Shaping an antibody Fv against a bacterial monooxygenase family protein

A cysteine on a helix, with a phenylalanine about one turn away, was the most distinctive residue of this site. Around it lay charged helical surfaces, a glycine-rich loop and a strand. The target was an antibiotic biosynthesis monooxygenase family protein from Gammaproteobacteria, and the binder an antibody Fv. Nobody measured binding; every structure and outcome here was computed.

The target sequence: MCILEMVTFTVKMGVTEEHLQALSQDFEKALKREVPGFIRRSLVKSIANNLWIELIWWDSMKSASLALEVVTKTREFDMYCSALLDGGGNDISYFQAISTV

The starting Fv: VH: DVQLQESGPSLVKPSQTLSLTCSVTGDSDDDDYWSWIRKFPGNRLEYMGYVDGEDNTVYNPSLKSRISITRDTSKNQYYLDLNSVTTEDTATYYCANEDLDYWGQGTLVTVSA VL: DIVLTQSPATLSVTPGNSVSLSCRASQSISWGLHWYQQKSHESPRLLIKYAFFRMSGIPSRFRGRGRGTRFRLSINSVETEDFGMYFCQQGDPNSRTFGGGTKLEIK

Predicted structure:
Amino acid sequence: MCILEMVTFTVKMGVTEEHLQALSQDFEKALKREVPGFIRRSLVKSIANNLWIELIWWDSMKSASLALEVVTKTREFDMYCSALLDGGGNDISYFQAISTV
Amino acid sequence: DVQLQESGPSLVKPSQTLSLTCSVTGDSDDDDYWSWIRKFPGNRLEYMGYVDGEDNTVYNPSLKSRISITRDTSKNQYYLDLNSVTTEDTATYYCANEDLDYWGQGTLVTVSA
Amino acid sequence: DIVLTQSPATLSVTPGNSVSLSCRASQSISWGLHWYQQKSHESPRLLIKYAFFRMSGIPSRFRGRGRGTRFRLSINSVETEDFGMYFCQQGDPNSRTFGGGTKLEIK
Repeated sequence: MCILEMVTFTVKMGVTEEHLQALSQDFEKALKREVPGFIRRSLVKSIANNLWIELIWWDSMKSASLALEVVTKTREFDMYCSALLDGGGNDISYFQAISTV
Repeated sequence: DVQLQESGPSLVKPSQTLSLTCSVTGDSDDDDYWSWIRKFPGNRLEYMGYVDGEDNTVYNPSLKSRISITRDTSKNQYYLDLNSVTTEDTATYYCANEDLDYWGQGTLVTVSA
Repeated sequence: DIVLTQSPATLSVTPGNSVSLSCRASQSISWGLHWYQQKSHESPRLLIKYAFFRMSGIPSRFRGRGRGTRFRLSINSVETEDFGMYFCQQGDPNSRTFGGGTKLEIK
């Protein structure tokens, strides 16, 4: 059962797209290193506003749930989350993949 | 989705053993941690401990001499035994999953002579 | 042992106003602080995981902030359904502890 994790967030003033992309890529390296069951990841930005989305595919909900416990202890997660707007309204949600192309 | 339901006696006499059952249904994993938490009169929450899919347990040090958490995988049930209870053990007892995002409804246990 | 101190113990608010609840850890727990709501006659409900991740179905008026030892839960424009107990919680499965709670009540 393939699981999509969706995290919406905003970033601090002064954080460029290039900087955020670099933080996101380092975070991906930490996911690959630390968390079995990671499949792939995408970072997208809203066309209309300062809203960003991390989309992460997991092989199971168990893997997705364990990922937070593991990655929150990594330097890469700490650096990435320090660039996010404190109190900026961050949502996390999980979806079961029904159909993929 | 996981569903949890606590069951057991609502009244226990001092010095007896409090025994509760957590019945789990839905999408559960044998490797999951299953926790017991209690809420005292006055709204204080206390994490009591857990059992995992390999029968490893972790207990709150304040309870370690009196608590036992066990499981029966054939029934998908998890058990709390708390020995030598006193009136200070009067509380609402909850079971919960590994991430503490699914909780049972809770069962009030009163310890009274 | 890591002690979580919540303040205030009771917070009275008129619906429509905003509030901020505090949780302080006795030593750094990095991002590892979670917030729960418990209304009368209900089980605790996870609101926010790891300081700032709002769970699915939680209204956007709930926001978490902080890192290290000082954390806050804000509720913008409190609604009547928000009254009840709020708890912070820390620790992995091996050492979980709860704060003493904040009671949010109508003024």

Binder residues carry H: for the heavy chain or L: for the light, numbered sequentially along each chain, while target residues have no prefix. Each variant was compared with the baseline, the best design up to that point.

At the outset, the light chain made most of the contacts. L:Trp31 in CDR-L1 lay against Phe77 and that cysteine, Cys81. CDR-L2 reached from the helices to the strand at Asn90 and Ile92, and framework arginines met the loop from Asp86 to Gly89.

Introduced into the binder, L:p.Ser30Gly/L:p.Phe53Tyr gave a predicted affinity that was severely compromised. L:Ser30 had only grazed the target, but L:Phe53, in CDR-L2, had nestled among Val7, Leu68, Phe77 and Ile92. The tyrosine left Val7 and Phe77 and reached Tyr94, the pose shifted, and L:Arg54 lost its bonds to Asn90 and Asp91. A hydroxyl may suit this greasy patch poorly, although the glycine could have contributed.

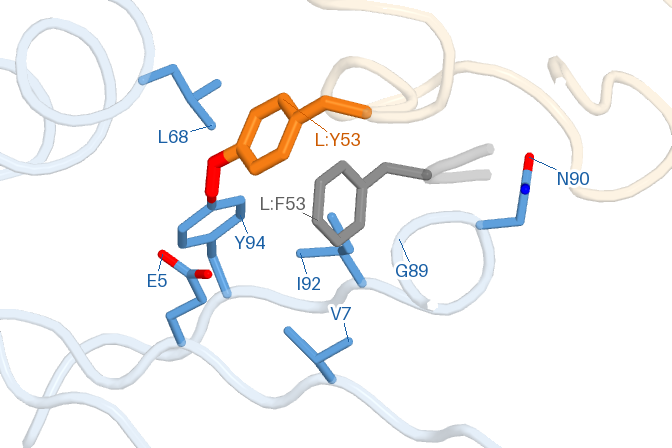
L:p.Phe53Tyr near Val7, Leu68, Ile92 and Tyr94, with the old side chain gray, the new one orange and target residues blue. In every panel, a dashed line is a polar contact in that particular model; the text counts only contacts that most of the models share.

Swapped into the baseline, L:p.Trp31Asn/L:p.Phe53Tyr greatly impaired modelled binding. No reliable pose emerged, leaving only the old contacts to reason from. L:Trp31 had covered Phe77 and Cys81 while hydrogen bonding to Asp78. Asparagine can form hydrogen bonds but offers little nonpolar surface, and the neighbouring hydrophobic contact was altered too.

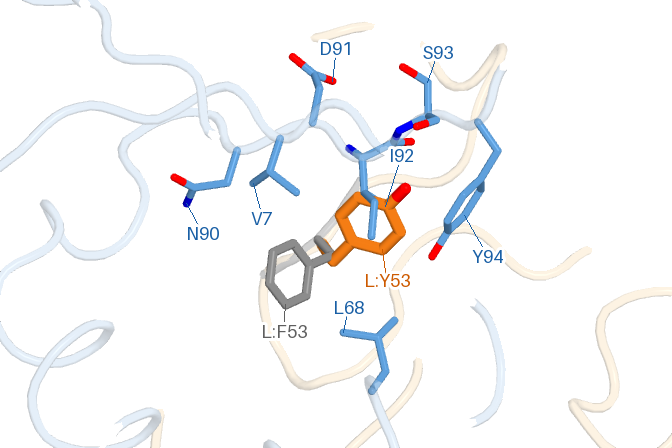
L:p.Phe53Tyr overlaid on the baseline pose, near Val7, Leu68 and Ile92.

For L:p.Trp31Val/L:p.Tyr50Asn, the prediction was that binding went sharply down. The complex could not be placed with confidence. L:Tyr50, in CDR-L2, had rested on Leu68 and Thr72, so two aromatic side chains facing the helices were shortened at once, probably leaving too little surface to pack.

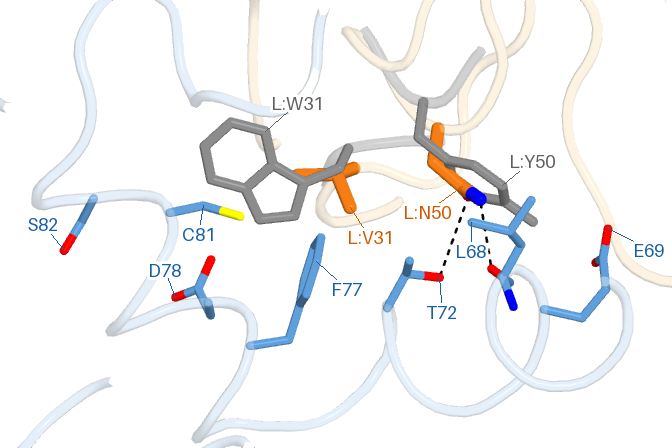
L:p.Trp31Val/L:p.Tyr50Asn with Leu68, Thr72, Phe77, Asp78 and Cys81.

In computed binding, the L:p.Arg54Ile/L:p.Ser56Leu variant was badly impaired. Both original CDR-L2 residues had made backbone hydrogen bonds to the target strand, and L:Arg54 had added a salt bridge to Asp91. With the pose uncertain, the fate of the backbone bonds was unknown, but isoleucine could not have supplied that charge.

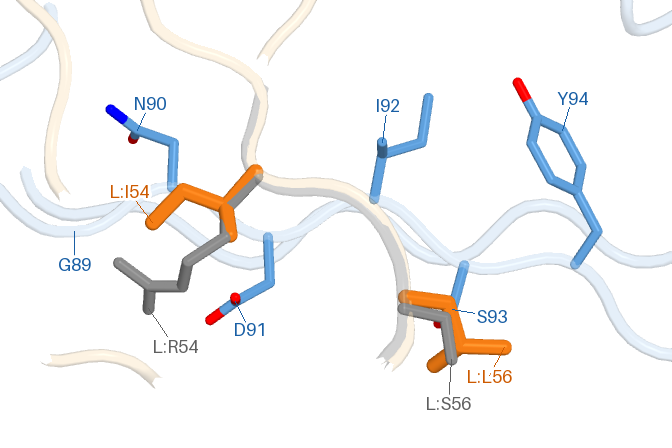
L:p.Arg54Ile/L:p.Ser56Leu overlaid on the baseline pose, beside Asn90, Asp91 and Ile92.

With L:p.Tyr50Asp, the modelled association seemed to deteriorate drastically. This single substitution was enough to leave the pose unresolved. It removed the ring from Leu68 and Thr72 and would have put a carboxylate near Glu69, so lost packing and charge repulsion were both plausible causes.

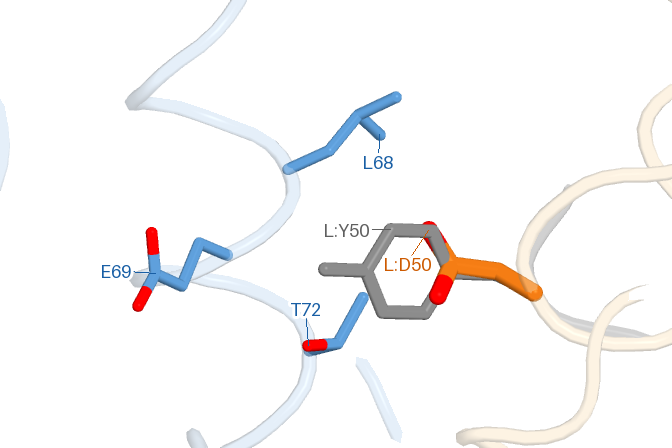
L:p.Tyr50Asp overlaid on the baseline pose, near Leu68, Glu69 and Thr72.

Built into the Fv, L:p.Trp31Asn/L:p.Pro93Lys gave a far poorer predicted affinity, with no dependable pose. L:Pro93, in CDR-L3, had only brushed Glu69. A lysine there could in principle pair with that acid, but any benefit did not rescue a variant missing the ring over Phe77 and Cys81.

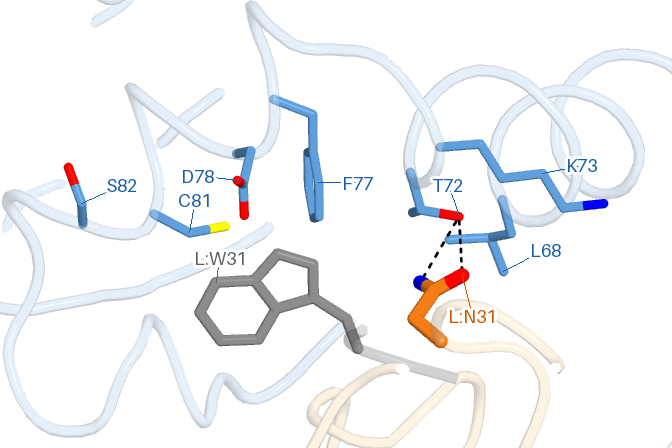
L:p.Trp31Asn near Phe77, Asp78 and Cys81.

Applied to the baseline, H:p.Asp32Val/L:p.Arg54His strongly weakened computed binding. H:Asp32, in CDR-H1, had formed a salt bridge with Lys62, and L:Arg54 another with Asp91. Neither valine nor a mostly neutral histidine would be expected to replace those charges, though no trustworthy pose was available to check.

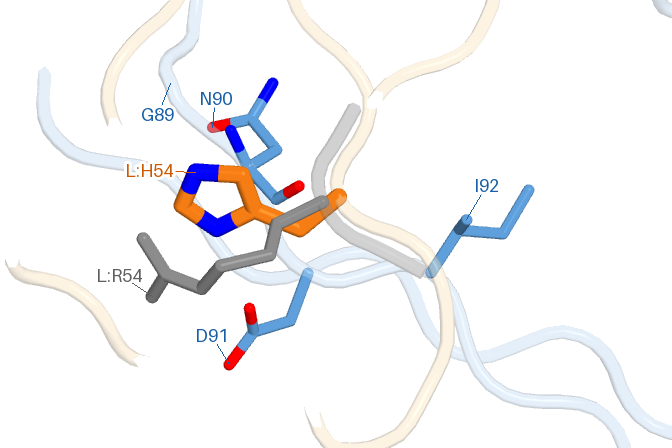
L:p.Arg54His beside Asn90, Asp91 and Ile92.

The forecast for L:p.Trp31Val/L:p.Met55Ser was a steep drop in binding, and the binder again found no secure placement. L:Met55, in CDR-L2, had scarcely reached Ile92. Suspicion therefore fell on the valine, hydrophobic but short and unable to hydrogen bond to Asp78, although methionine might have supported its own loop.

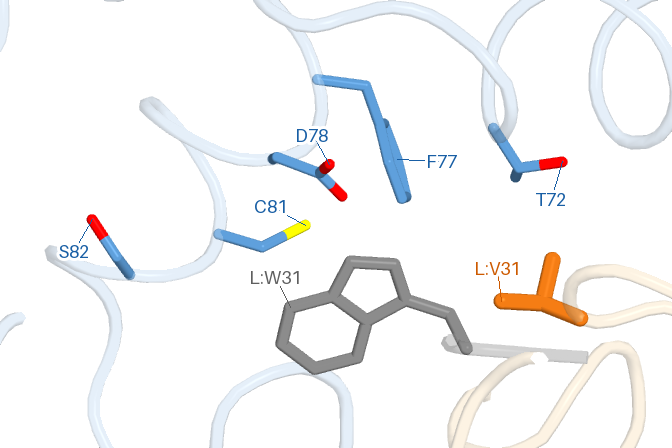
L:p.Trp31Val near Thr72, Phe77, Asp78 and Cys81.

As for predicted binding, the L:p.Trp31Tyr/L:p.Pro93Arg variant was improved. Tyrosine kept the packing on Phe77 and Cys81 and the hydrogen bond to Asp78, and also leaned on Thr72 and Asp78. L:Arg93 formed a salt bridge with Glu69, while framework L:Lys49 picked up Ile92 and Tyr94. A ring with a hydrogen bond donor apparently suited L:31, but the credit could not be divided. Both substitutions entered the baseline.

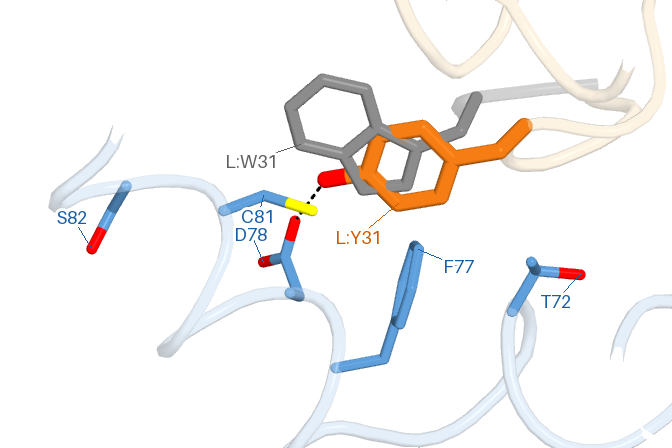
L:p.Trp31Tyr with Thr72, Phe77, Asp78 and Cys81.

With L:p.Ser30Glu/L:p.Asp92Glu, the computed association seemed to hold. L:Ser30, which by now hydrogen bonded to the Thr72 backbone, gave way to a glutamate resting on Lys73. In CDR-L3, the longer acid at L:92 still sat against the like charge of Glu69, and L:Tyr50 lost a hydrogen bond to the Glu69 backbone. The baseline stayed unchanged.

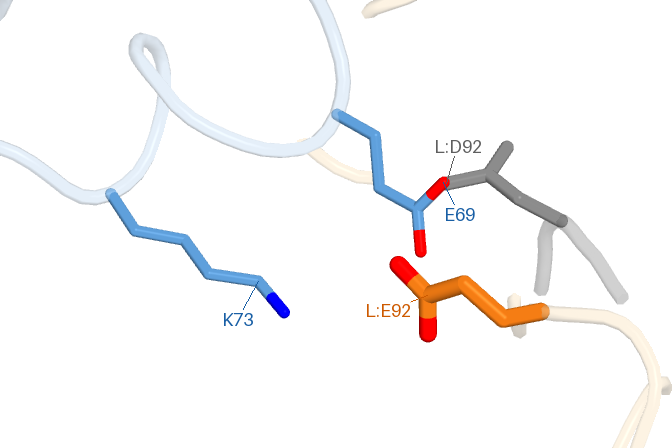
L:p.Asp92Glu near Glu69 and Lys73.

Once introduced, H:p.Glu98Leu/L:p.Ser30His gave a better predicted affinity. L:His30 traded the Thr72 hydrogen bond for packing on Lys73, and L:Asp92 gained a salt bridge to that lysine. In CDR-H3, H:Leu98 gave up the glutamate's salt bridge with Lys62 and made no lasting contact. Removing an acid that had started near Glu69 may have helped, but neither substitution was tested alone. The pair was carried forward.

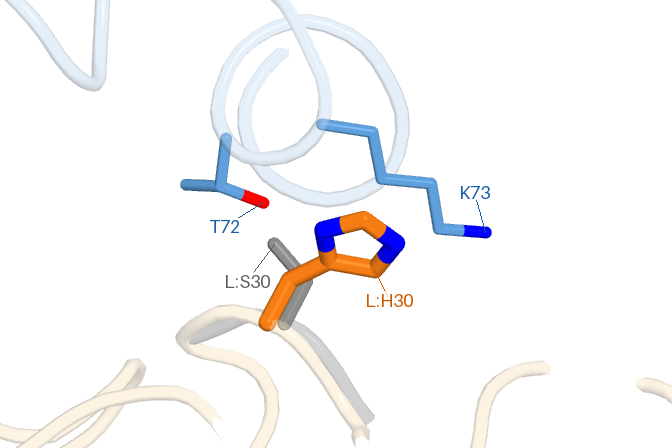
L:p.Ser30His beside Thr72 and Lys73.

Swapped into this baseline, L:p.Tyr50Gln impaired modelled binding and was set aside. Glutamine still touched Leu68 and Thr72, even hydrogen bonding to the latter, but lost tyrosine's packing and hydrogen bond at Glu69. L:Lys49 let go of Ile92 and Tyr94, and the L:Asp92 bridge to Lys73 disappeared. A flexible amide seemed a poor stand-in for the rigid ring.

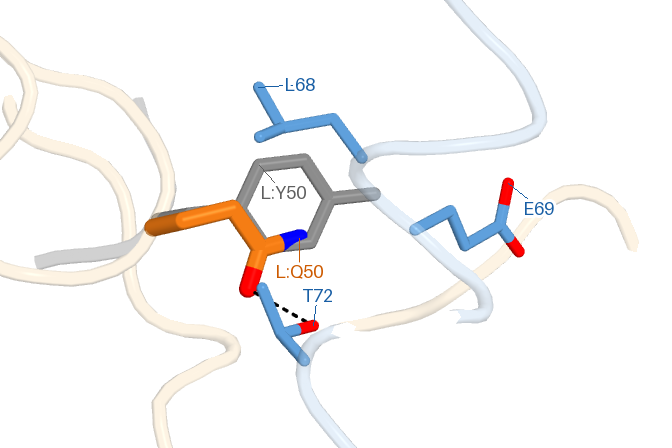
L:p.Tyr50Gln with Leu68, Glu69 and Thr72.

The call on H:p.Asp32Tyr/L:p.Arg54His was that predicted binding went down. H:Tyr32 found no stable contact in place of the Lys62 salt bridge. L:His54 kept the backbone bonds to Asn90 and Ile92, but offered Asp91 a hydrogen bond instead of a salt bridge, and L:Ser56 slipped off Ile92. Strand pairing thus survived without arginine, while the lost charge pairs plausibly explained the decline. Neither substitution was kept.

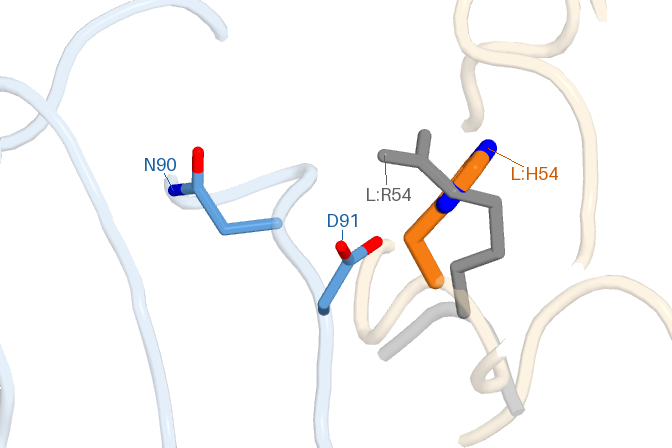
L:p.Arg54His beside Asn90 and Asp91.

In modelled binding, the L:p.Phe52Leu variant was improved. This CDR-L2 phenylalanine had spread over Phe77, Cys81, Gly88 and Gly89. Leucine packed only on Cys81, but its backbone hydrogen bonded to Asn90. L:Phe53 also reached Asn90, and L:Arg63 engaged Gly87 and Gly89. The smaller side chain may have let the binder settle against the loop and strand, and it joined the baseline.

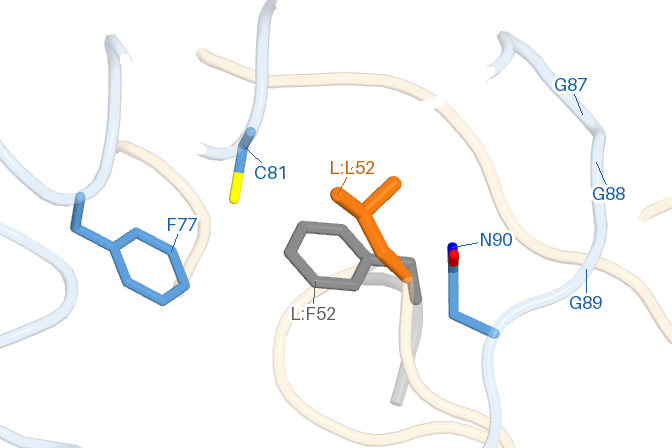
L:p.Phe52Leu among Phe77, Cys81, Gly88, Gly89 and Asn90.

With L:p.Tyr50Phe/L:p.Phe53Ile, the predicted association seemed to deteriorate markedly, and the baseline stood. L:Phe50 still packed on the helix but had no hydroxyl for the Glu69 backbone. L:Ile53 touched Leu68 and Ile92, abandoning Val7, Phe77 and Asn90, while L:Tyr31 came off Cys81. Both residues remained hydrophobic, which suggested that shape, the missing hydrogen bond or both mattered.

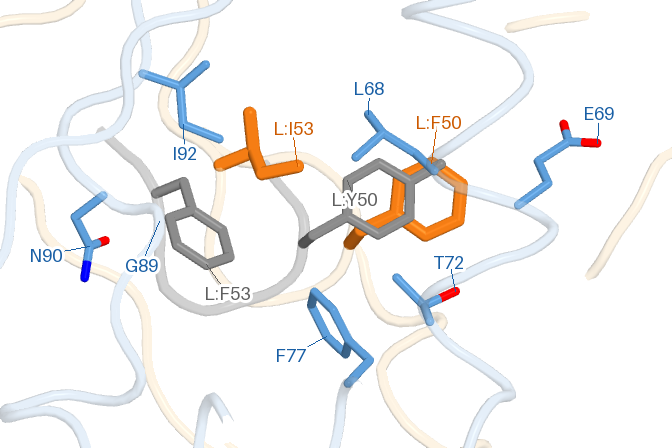
L:p.Tyr50Phe/L:p.Phe53Ile with Leu68, Glu69, Thr72, Phe77 and Ile92.

Placed in the binder, L:p.Asp92Arg gave a computed affinity that was essentially conserved. Arginine turned the like-charge encounter with Glu69 into a salt bridge and touched Ser65. However, the bridge to Lys73 went, and L:Arg93 lost its packing on Leu66 and Glu69. Gains and losses apparently cancelled, and the aspartate stayed.

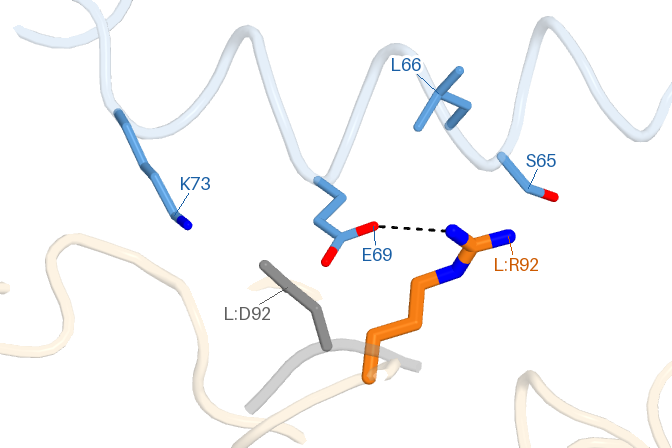
L:p.Asp92Arg near Ser65, Leu66, Glu69 and Lys73.

The best design overall was therefore H:p.Glu98Leu/L:p.Ser30His/L:p.Trp31Tyr/L:p.Phe52Leu/L:p.Pro93Arg. It was predicted to bind far better than the starting Fv, with a confidently modelled interface in which H:Leu98 now rested on Leu66.

Its sequence: VH: DVQLQESGPSLVKPSQTLSLTCSVTGDSDDDDYWSWIRKFPGNRLEYMGYVDGEDNTVYNPSLKSRISITRDTSKNQYYLDLNSVTTEDTATYYCANLDLDYWGQGTLVTVSA VL: DIVLTQSPATLSVTPGNSVSLSCRASQSIHYGLHWYQQKSHESPRLLIKYALFRMSGIPSRFRGRGRGTRFRLSINSVETEDFGMYFCQQGDRNSRTFGGGTKLEIK

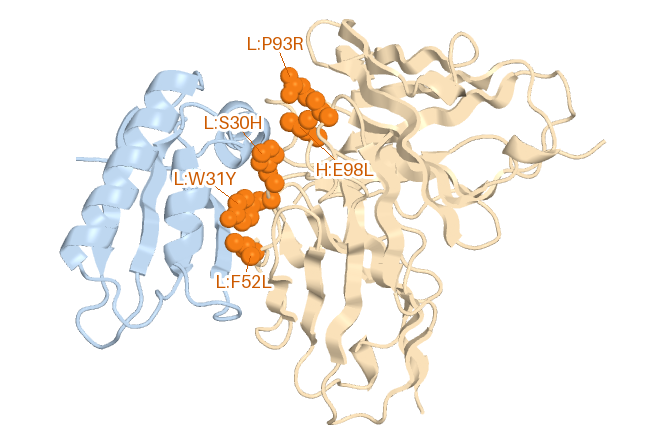
The final complex, with the target pale blue, the binder pale orange and side chains that differ from the start as orange spheres.

So what did this target want? The predictions favored a light-chain interface built around aromatic residues: tyrosine at L:31 to cover Phe77 and Cys81 and hydrogen bond to Asp78, tyrosine at L:50 against Leu68, Thr72 and the Glu69 backbone, and phenylalanine at L:53 among Val7, Phe77 and Ile92. Beside them, L:52 did better with the smaller leucine, which allowed a backbone bond to Asn90.

Around that core, the favored design paired its backbone with the target strand and met acids with arginines: L:Arg54 for Asp91, L:Arg93 for Glu69, and framework L:Arg65 and L:Arg67 for Asp86 and Asp78. L:His30 and H:Leu98 were favored as a pair, while L:92, between Glu69 and Lys73, tolerated either charge.

The predictions argued most directly against aspartate or glutamine at L:50. With less certainty, since these substitutions always had partners, they also argued against small side chains at L:31, replacing L:Phe53, and giving up the charges of L:Arg54 and H:Asp32.